Designing a nanobody against an Aquificaceae thioredoxin domain-containing protein

A tyrosine sits on one of this target's helices, offering a binder both a ring to pack against and a hydroxyl to hydrogen bond with. It belongs to a thioredoxin domain-containing protein from Aquificaceae, and the binder we set against it is a nanobody. All structures here are computed, and each change in binding is a model's prediction about the interface, not a measurement.

Target sequence: MWEGFEELTDKDIYDRAISGDKPAVVIFIKPEDPENERWFSLFSRLQRLYGDKVNFFYMDTSKTTSYQDLGIFVFPTVLYFRDTMELDRHDYFPSEEEVERSIRRLLRL

Starting nanobody: QVQLVESGGGVVQPGRSLRLSCAASGSTSNILSMGWYRQAPGKQRELVASIYLSRDYTNYADSVKGRFTISRDNSKNTMYLQMNSLKPEDTAVYYCYAFVVRILPSGLRKFYIYWGQGTQVTVSS

A model of the two together, with the target as the first chain:
Amino acid sequence: MWEGFEELTDKDIYDRAISGDKPAVVIFIKPEDPENERWFSLFSRLQRLYGDKVNFFYMDTSKTTSYQDLGIFVFPTVLYFRDTMELDRHDYFPSEEEVERSIRRLLRL
Amino acid sequence: QVQLVESGGGVVQPGRSLRLSCAASGSTSNILSMGWYRQAPGKQRELVASIYLSRDYTNYADSVKGRFTISRDNSKNTMYLQMNSLKPEDTAVYYCYAFVVRILPSGLRKFYIYWGQGTQVTVSS
Repeated sequence: MWEGFEELTDKDIYDRAISGDKPAVVIFIKPEDPENERWFSLFSRLQRLYGDKVNFFYMDTSKTTSYQDLGIFVFPTVLYFRDTMELDRHDYFPSEEEVERSIRRLLRL
Repeated sequence: QVQLVESGGGVVQPGRSLRLSCAASGSTSNILSMGWYRQAPGKQRELVASIYLSRDYTNYADSVKGRFTISRDNSKNTMYLQMNSLKPEDTAVYYCYAFVVRILPSGLRKFYIYWGQGTQVTVSS
């Protein structure tokens, strides 16, 4: 389902997303949640526009636990990271405008 | 900030055990997870084991599963790595790390990683 997105595990979220070489968008999901389809549809559009400058990841929270230390208790949730900093999050289904605003913030635009 | 002091390294024969310790001091209430990386000469640093402090959830590299056990003593802010059935390929400098969150005045969360100075483990016949 998550074409163009790389899966994160507890072992690699810090190095690849939080302190990665590019800004990151990380979507935390439960694998059988009906919400996943519309979240994927939305973020795929942004991945096509920004994927060369921003890394897009997902984390399957049925296989991981590190999301709990990030204070994530509603699913899906998206976090936005740059240079070890969480710059934004959405724990509700965001508009495309809201997502693009957060991505532009990651890119200092 | 967090200071980390490792201990327990040494030289041992294959098949023997060692126990590493990592004592954390400073602003330890914001530590989210701790763990061990190792670096052999000429290789990149690799994750060995980690523990998420809120639930004692643990992860291990495949190469050490079943042989190494990470644990902590909550009252002392000390993390341990029990290394059993040691092999020559476990030879490396072992670094303790702590993953920390800080809430900035702006309300943003900033994440930090702190490292110990490392302790040498040598497994040789």

Numbering runs sequentially along each chain, not by an antibody scheme. The tyrosine is target Y14, and the nanobody's CDR3 lies against it and nearby I18 and L70, also reaching target T84 to L87. CDR1 and CDR2 meet target T65 to D69, while the framework touches target K11 and D15. Every mutation is in the binder, and each design is compared with its parent, the best design so far.

Due to Y57→L/R109→Y, the predicted interaction is undermined. In the parent, Y57 in CDR2 rests on target T65, and R109 in CDR3 forms backbone hydrogen bonding and a salt bridge with target E86. Tyrosine cannot supply that charge, but the variant has no reliable pose to show which mutation matters.

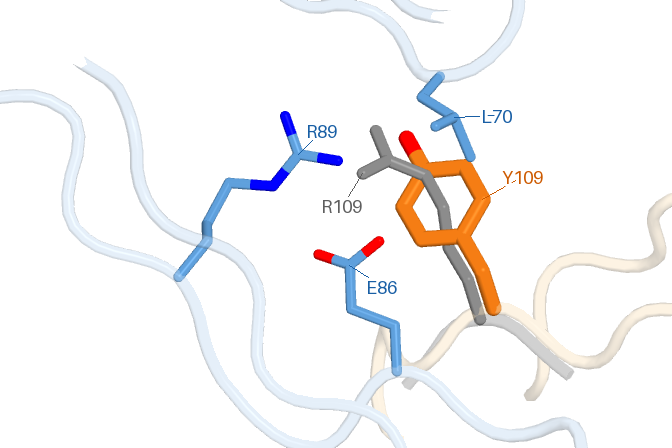
R109→Y near target L70, E86 and R89, with the old side chain in gray, the new one in orange and target residues in blue. In every panel, a dashed line is a polar contact in that particular model; the text goes by what most predictions agree on, which may be fewer bonds.

L32→M/R109→Y on the binder: predicted binding is down against the parent. L32 in CDR1 originally lies against target D69, and the new complex cannot be placed with confidence. The recurrence of R109→Y casts suspicion on the missing salt bridge, without isolating it.

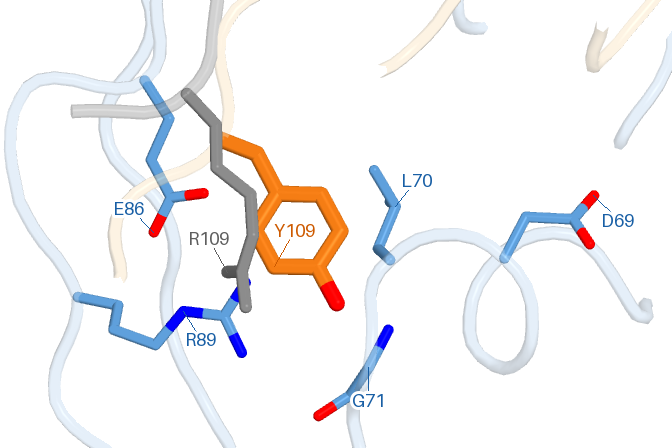
R109→Y with target D69, L70, G71, E86 and R89.

Here Y57→W keeps predicted binding about steady. Where tyrosine packs on target T65, tryptophan only grazes T65 and Q68, and a little packing is lost elsewhere. The larger ring seems to find nothing to fill, and the starting design remains the parent.

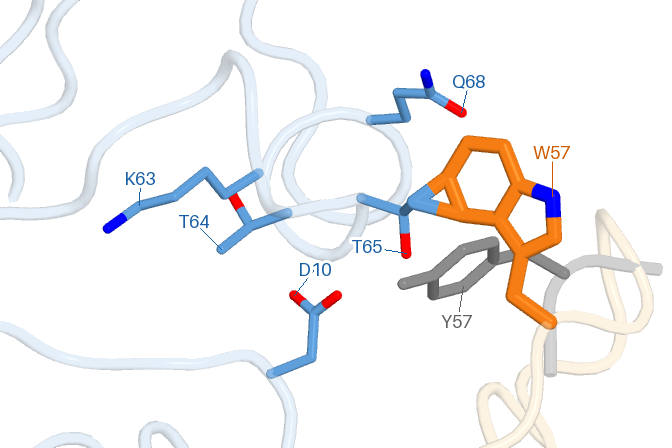
Y57→W with target D10, K63, T64, T65 and Q68.

With R109→W/K110→A, the modelled interaction weakens. This removes the charge facing target E86 and the CDR3 lysine side chain lying on target M85. Either loss could matter, and no dependable pose emerges to separate them.

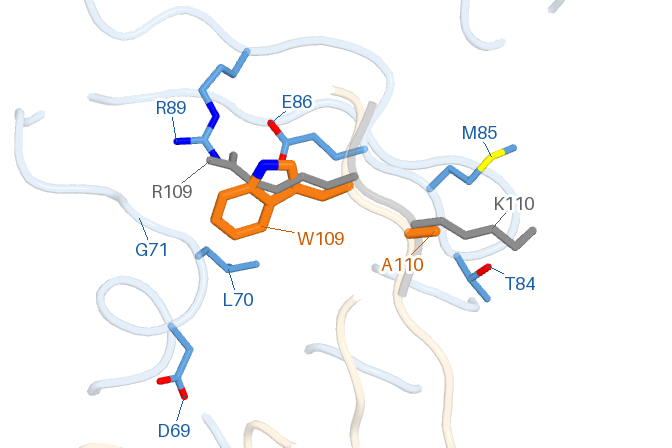
R109→W/K110→A with target D69, L70, G71, T84, M85, E86 and R89.

Y57→I/I113→L on the binder: predicted binding is up, making this the new parent. I57 merely brushes target T65 and Q68, and L113 in CDR3 packs on target Y14 as isoleucine did. The changes lie elsewhere: binder Y52 leaves target D10 for D69, binder N59 hydrogen bonds to target D10, and binder R109 to the backbone of target L70. The interface may have settled differently, though neither mutation alone can be credited.

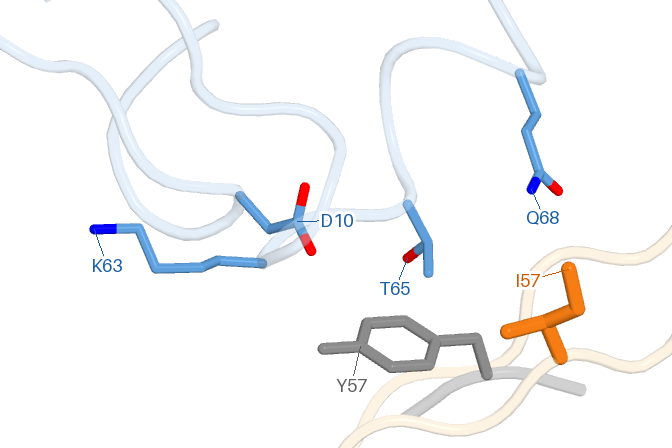
Y57→I with target D10, K63, T65 and Q68.

Here F99→L/K110→R/L113→N sharply lowers predicted binding. In the parent, F99 in CDR3 covers target Y14 and I18, L113 also meets Y14, and K110 engages target T84 and M85. Smaller or more polar side chains plausibly leave the tyrosine poorly covered, but the pose is too uncertain to tell.

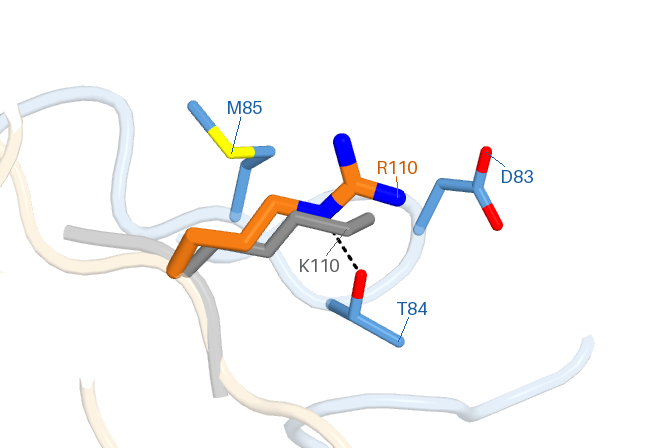
K110→R with target D83, T84 and M85.

Due to S54→P/F111→W/Y112→I, the predicted interaction is greatly reinforced, and all three mutations carry forward. Position 54 in CDR2 holds no lasting contact before or after, and position 112 in CDR3 only skims target Y14. W111 gives up phenylalanine's contact with target I18 but keeps those with L70, F81 and the T84 backbone. It adds a hydrogen bond to target E86, which suits an indole NH, and another from its backbone to target Y14. Tryptophan is thus the likeliest contributor, though it arrives in company.

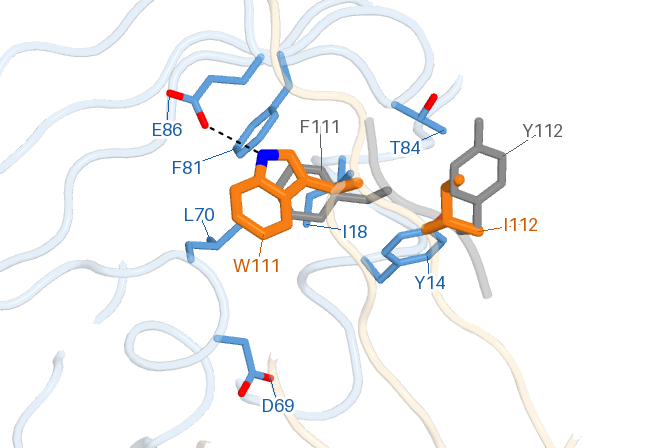
F111→W/Y112→I with target Y14, I18, D69, L70, F81, T84 and E86.

Y52→F on the binder: computed binding falls below the parent's. This CDR2 ring still lies on target Q68 and D69 but no longer reaches F73, and binder Y37 loses its hydrogen bond to the target D10 backbone. Only a hydroxyl is removed, so the tyrosine's extra reach or polarity appears useful.

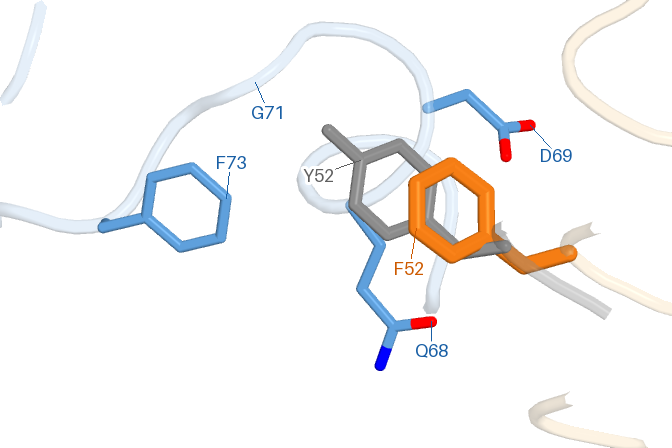
Y52→F with target Q68, D69, G71 and F73.

Here R55→I/L108→P/L113→V brings a steep drop in predicted binding. The parent's R55 rests on target F73, L108 on target M85 and L87, and L113 on target Y14. Proline could distort CDR3 just where it pairs with the target's strand, and the other replacements are shorter. Without a trustworthy pose, these remain guesses.

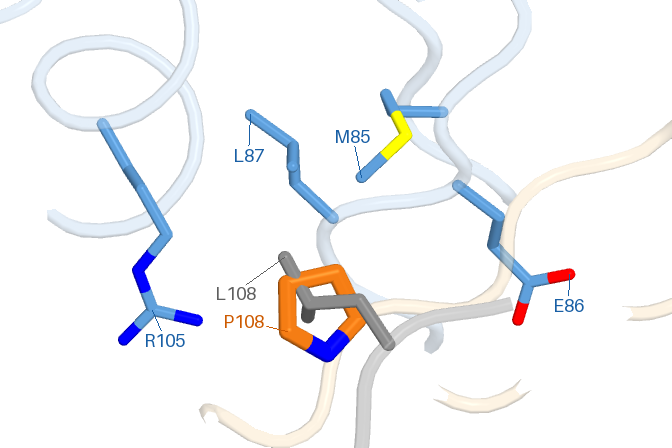
L108→P with target M85, E86, L87 and R105.

Under Y52→L/K110→L, the modelled interaction is severely undermined. L110 keeps the lysine's contact with target T84 and adds M85, but L52 hardly reaches target Q68 and D69 and misses F73. Binder R55 also leaves target F73, and binder N59 leaves target T65 and Q68. Together with Y52→F, this suggests that the tyrosine supports the CDR2 side of the interface.

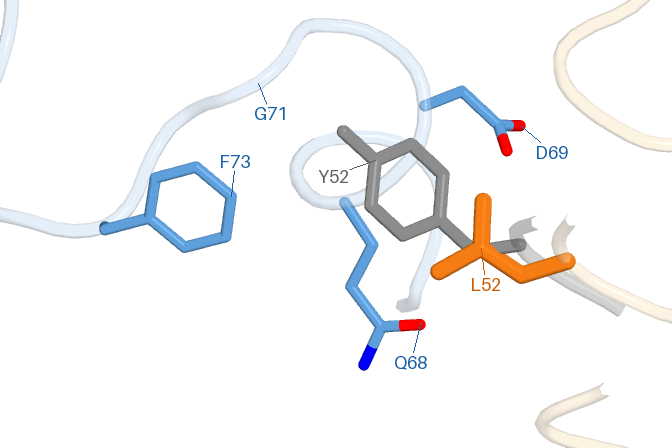
Y52→L with target Q68, D69, G71 and F73.

W111→L on the binder: predicted binding is far down. Leucine retains the backbone hydrogen bonds to target Y14 and T84 and packs on target I18 and F81, yet loses the L70 contact and the hydrogen bond to E86. This single mutation shows that the side chain matters, probably because an indole offers both a broad surface and a hydrogen bond donor.

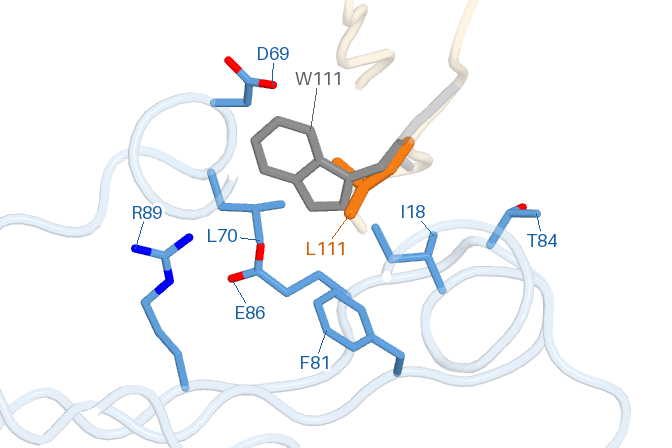
W111→L with target I18, D69, L70, F81, T84, E86 and R89.

Here L32→D raises predicted binding and gives a new parent. Both leucine and aspartate make only glancing contact with target D69, while neighboring binder S33 gains packing on it. An acid near another acid is not an obvious improvement, and the contacts explain little, although a small shift in CDR1 is possible.

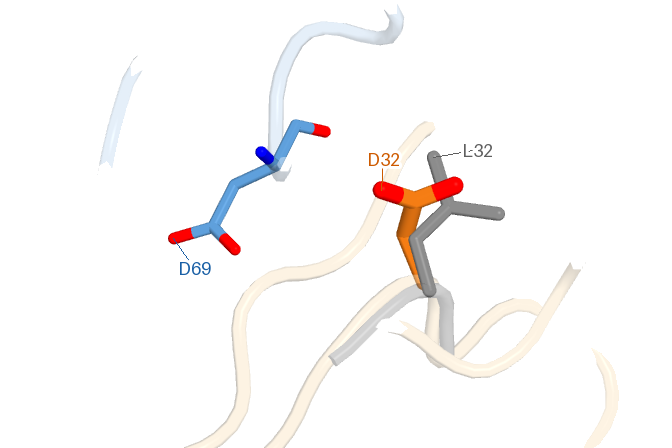
L32→D with target D69.

Due to S50→W, the predicted interaction is badly weakened. The small CDR2 serine only just meets target T65, and the tryptophan variant yields no credible pose. There may simply be no room for so large a ring.

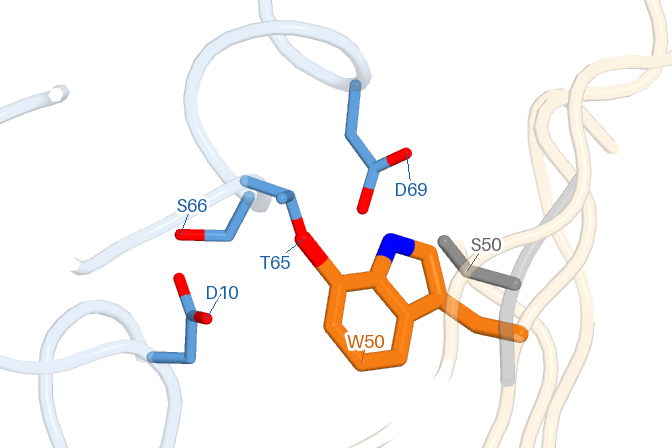
S50→W with target D10, T65, S66 and D69.

D32→A/S33→F/Y52→E on the binder: expected binding is far below the parent's. Position 32 has little direct contact to lose, but S33 hydrogen bonds to target D69, which phenylalanine's side chain cannot do. Glutamate also puts a negative charge where Y52 lies against that same aspartate. Both look unfavorable, though the model cannot settle on a pose.

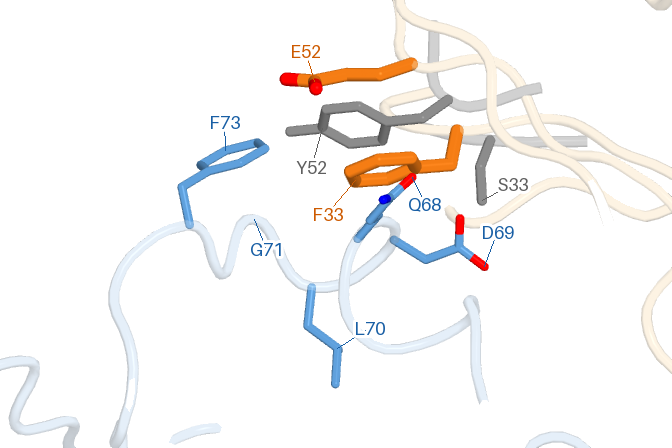
S33→F/Y52→E with target Q68, D69, L70, G71 and F73.

Here L113→Y cuts predicted binding heavily. The parent's leucine packs on target Y14 and hydrogen bonds to it through the backbone, whereas the variant has no well-defined pose. Since isoleucine and leucine both fit here, the longer, rigid ring may crowd the target's tyrosine.

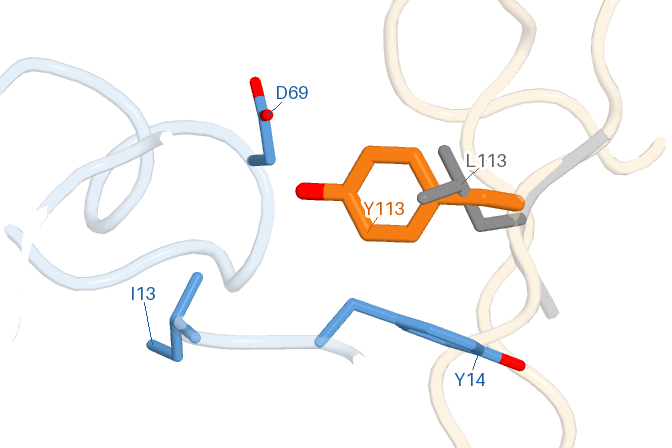
L113→Y laid onto the parent's pose, with target I13, Y14 and D69.

With F99→Y/R109→H/W111→Q, the computed interaction is greatly diminished. These mutations alter the ring lying on target Y14, I18, D69 and L70, and replace both side chains that bond to target E86. The pose is unresolved, but the earlier W111→L result suggests that losing tryptophan could account for much of the drop.

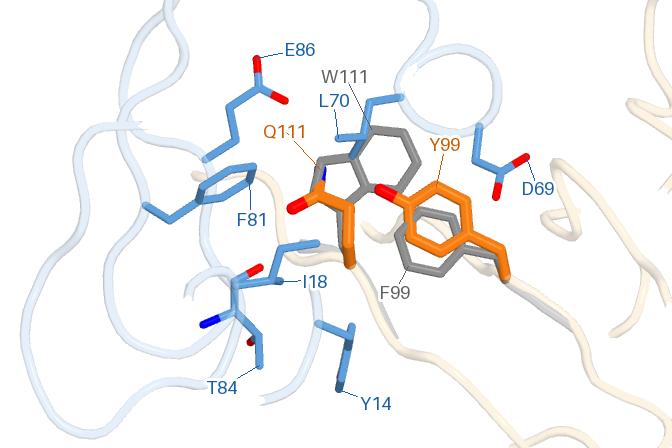
W111→Q/F99→Y laid onto the parent's pose, with target Y14, I18, D69, L70, F81, T84 and E86.

F99→Y/L104→Y on the binder: predicted binding is down. Y104 in CDR3 packs on target M85 just as leucine does, while Y99 keeps target Y14 and D69 but loses I18 and L70. A hydroxyl may be unwelcome beside those nonpolar residues, although an effect from position 104 cannot be excluded.

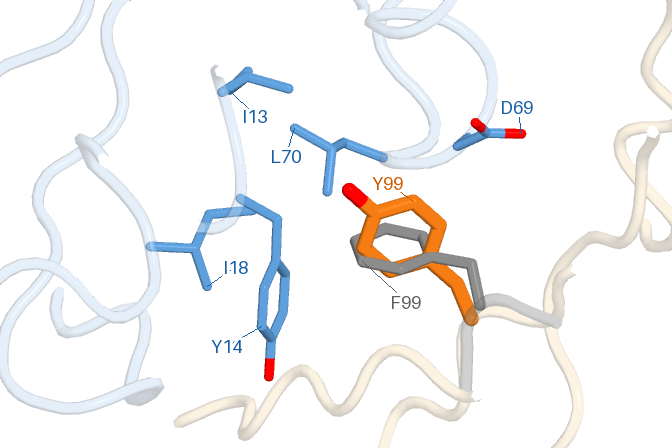
F99→Y with target I13, Y14, I18, D69 and L70.

Here R55→Q/F99→L/L113→I lowers predicted binding by a wide margin. Q55 scarcely meets target F73, on which arginine packs, and L99 loses target I18 and L70. I113 stays on target Y14 but lacks the backbone hydrogen bond. Contacts thin at every mutated position, so the cost may be shared.

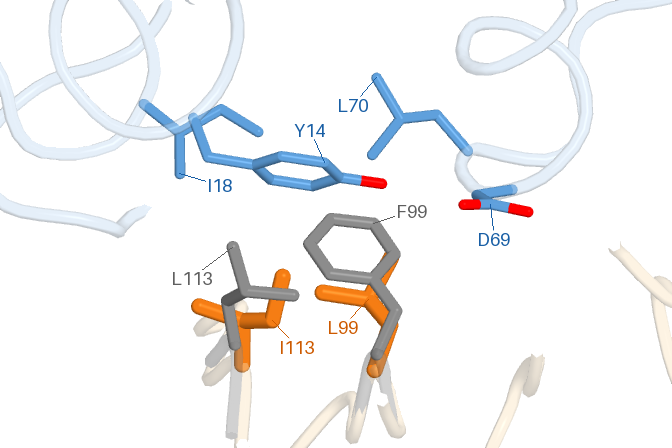
F99→L/L113→I with target Y14, I18, D69 and L70.

The best design overall is the one completed by L32→D, carrying L32→D/S54→P/Y57→I/F111→W/Y112→I/I113→L. Its modelled interface is confident, and it is predicted to bind far better than the starting nanobody.

Final nanobody: QVQLVESGGGVVQPGRSLRLSCAASGSTSNIDSMGWYRQAPGKQRELVASIYLPRDITNYADSVKGRFTISRDNSKNTMYLQMNSLKPEDTAVYYCYAFVVRILPSGLRKWILYWGQGTQVTVSS

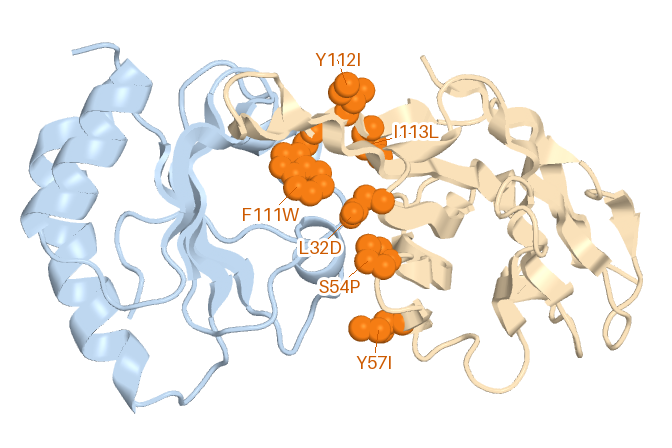
The final complex, with the target in pale blue, the binder in pale orange and side chains that differ from the start as orange spheres.

Against this target, the predictions favor a CDR3 that covers the patch around target Y14, I18 and L70 while pairing its backbone with target T84 and E86. The clearest preference is for tryptophan at binder 111, packing on target L70 and hydrogen bonding to E86. Leucine suits binder 113, against target Y14. Phenylalanine at binder 99 and arginine at 109, the salt bridge partner of target E86, also look worth keeping, though they are only ever replaced alongside other residues. Leucines at binder 104 and 108 cover target M85 and L87.

On the other side of the site, the predictions favor tyrosine at binder 52, spanning target Q68, D69 and F73, and aspartate over leucine at 32. The best design also keeps S33 as a hydrogen bond partner for target D69. They argue against large rings at binder 50 and 113, and against giving up the indole at 111 or the hydroxyl at 52.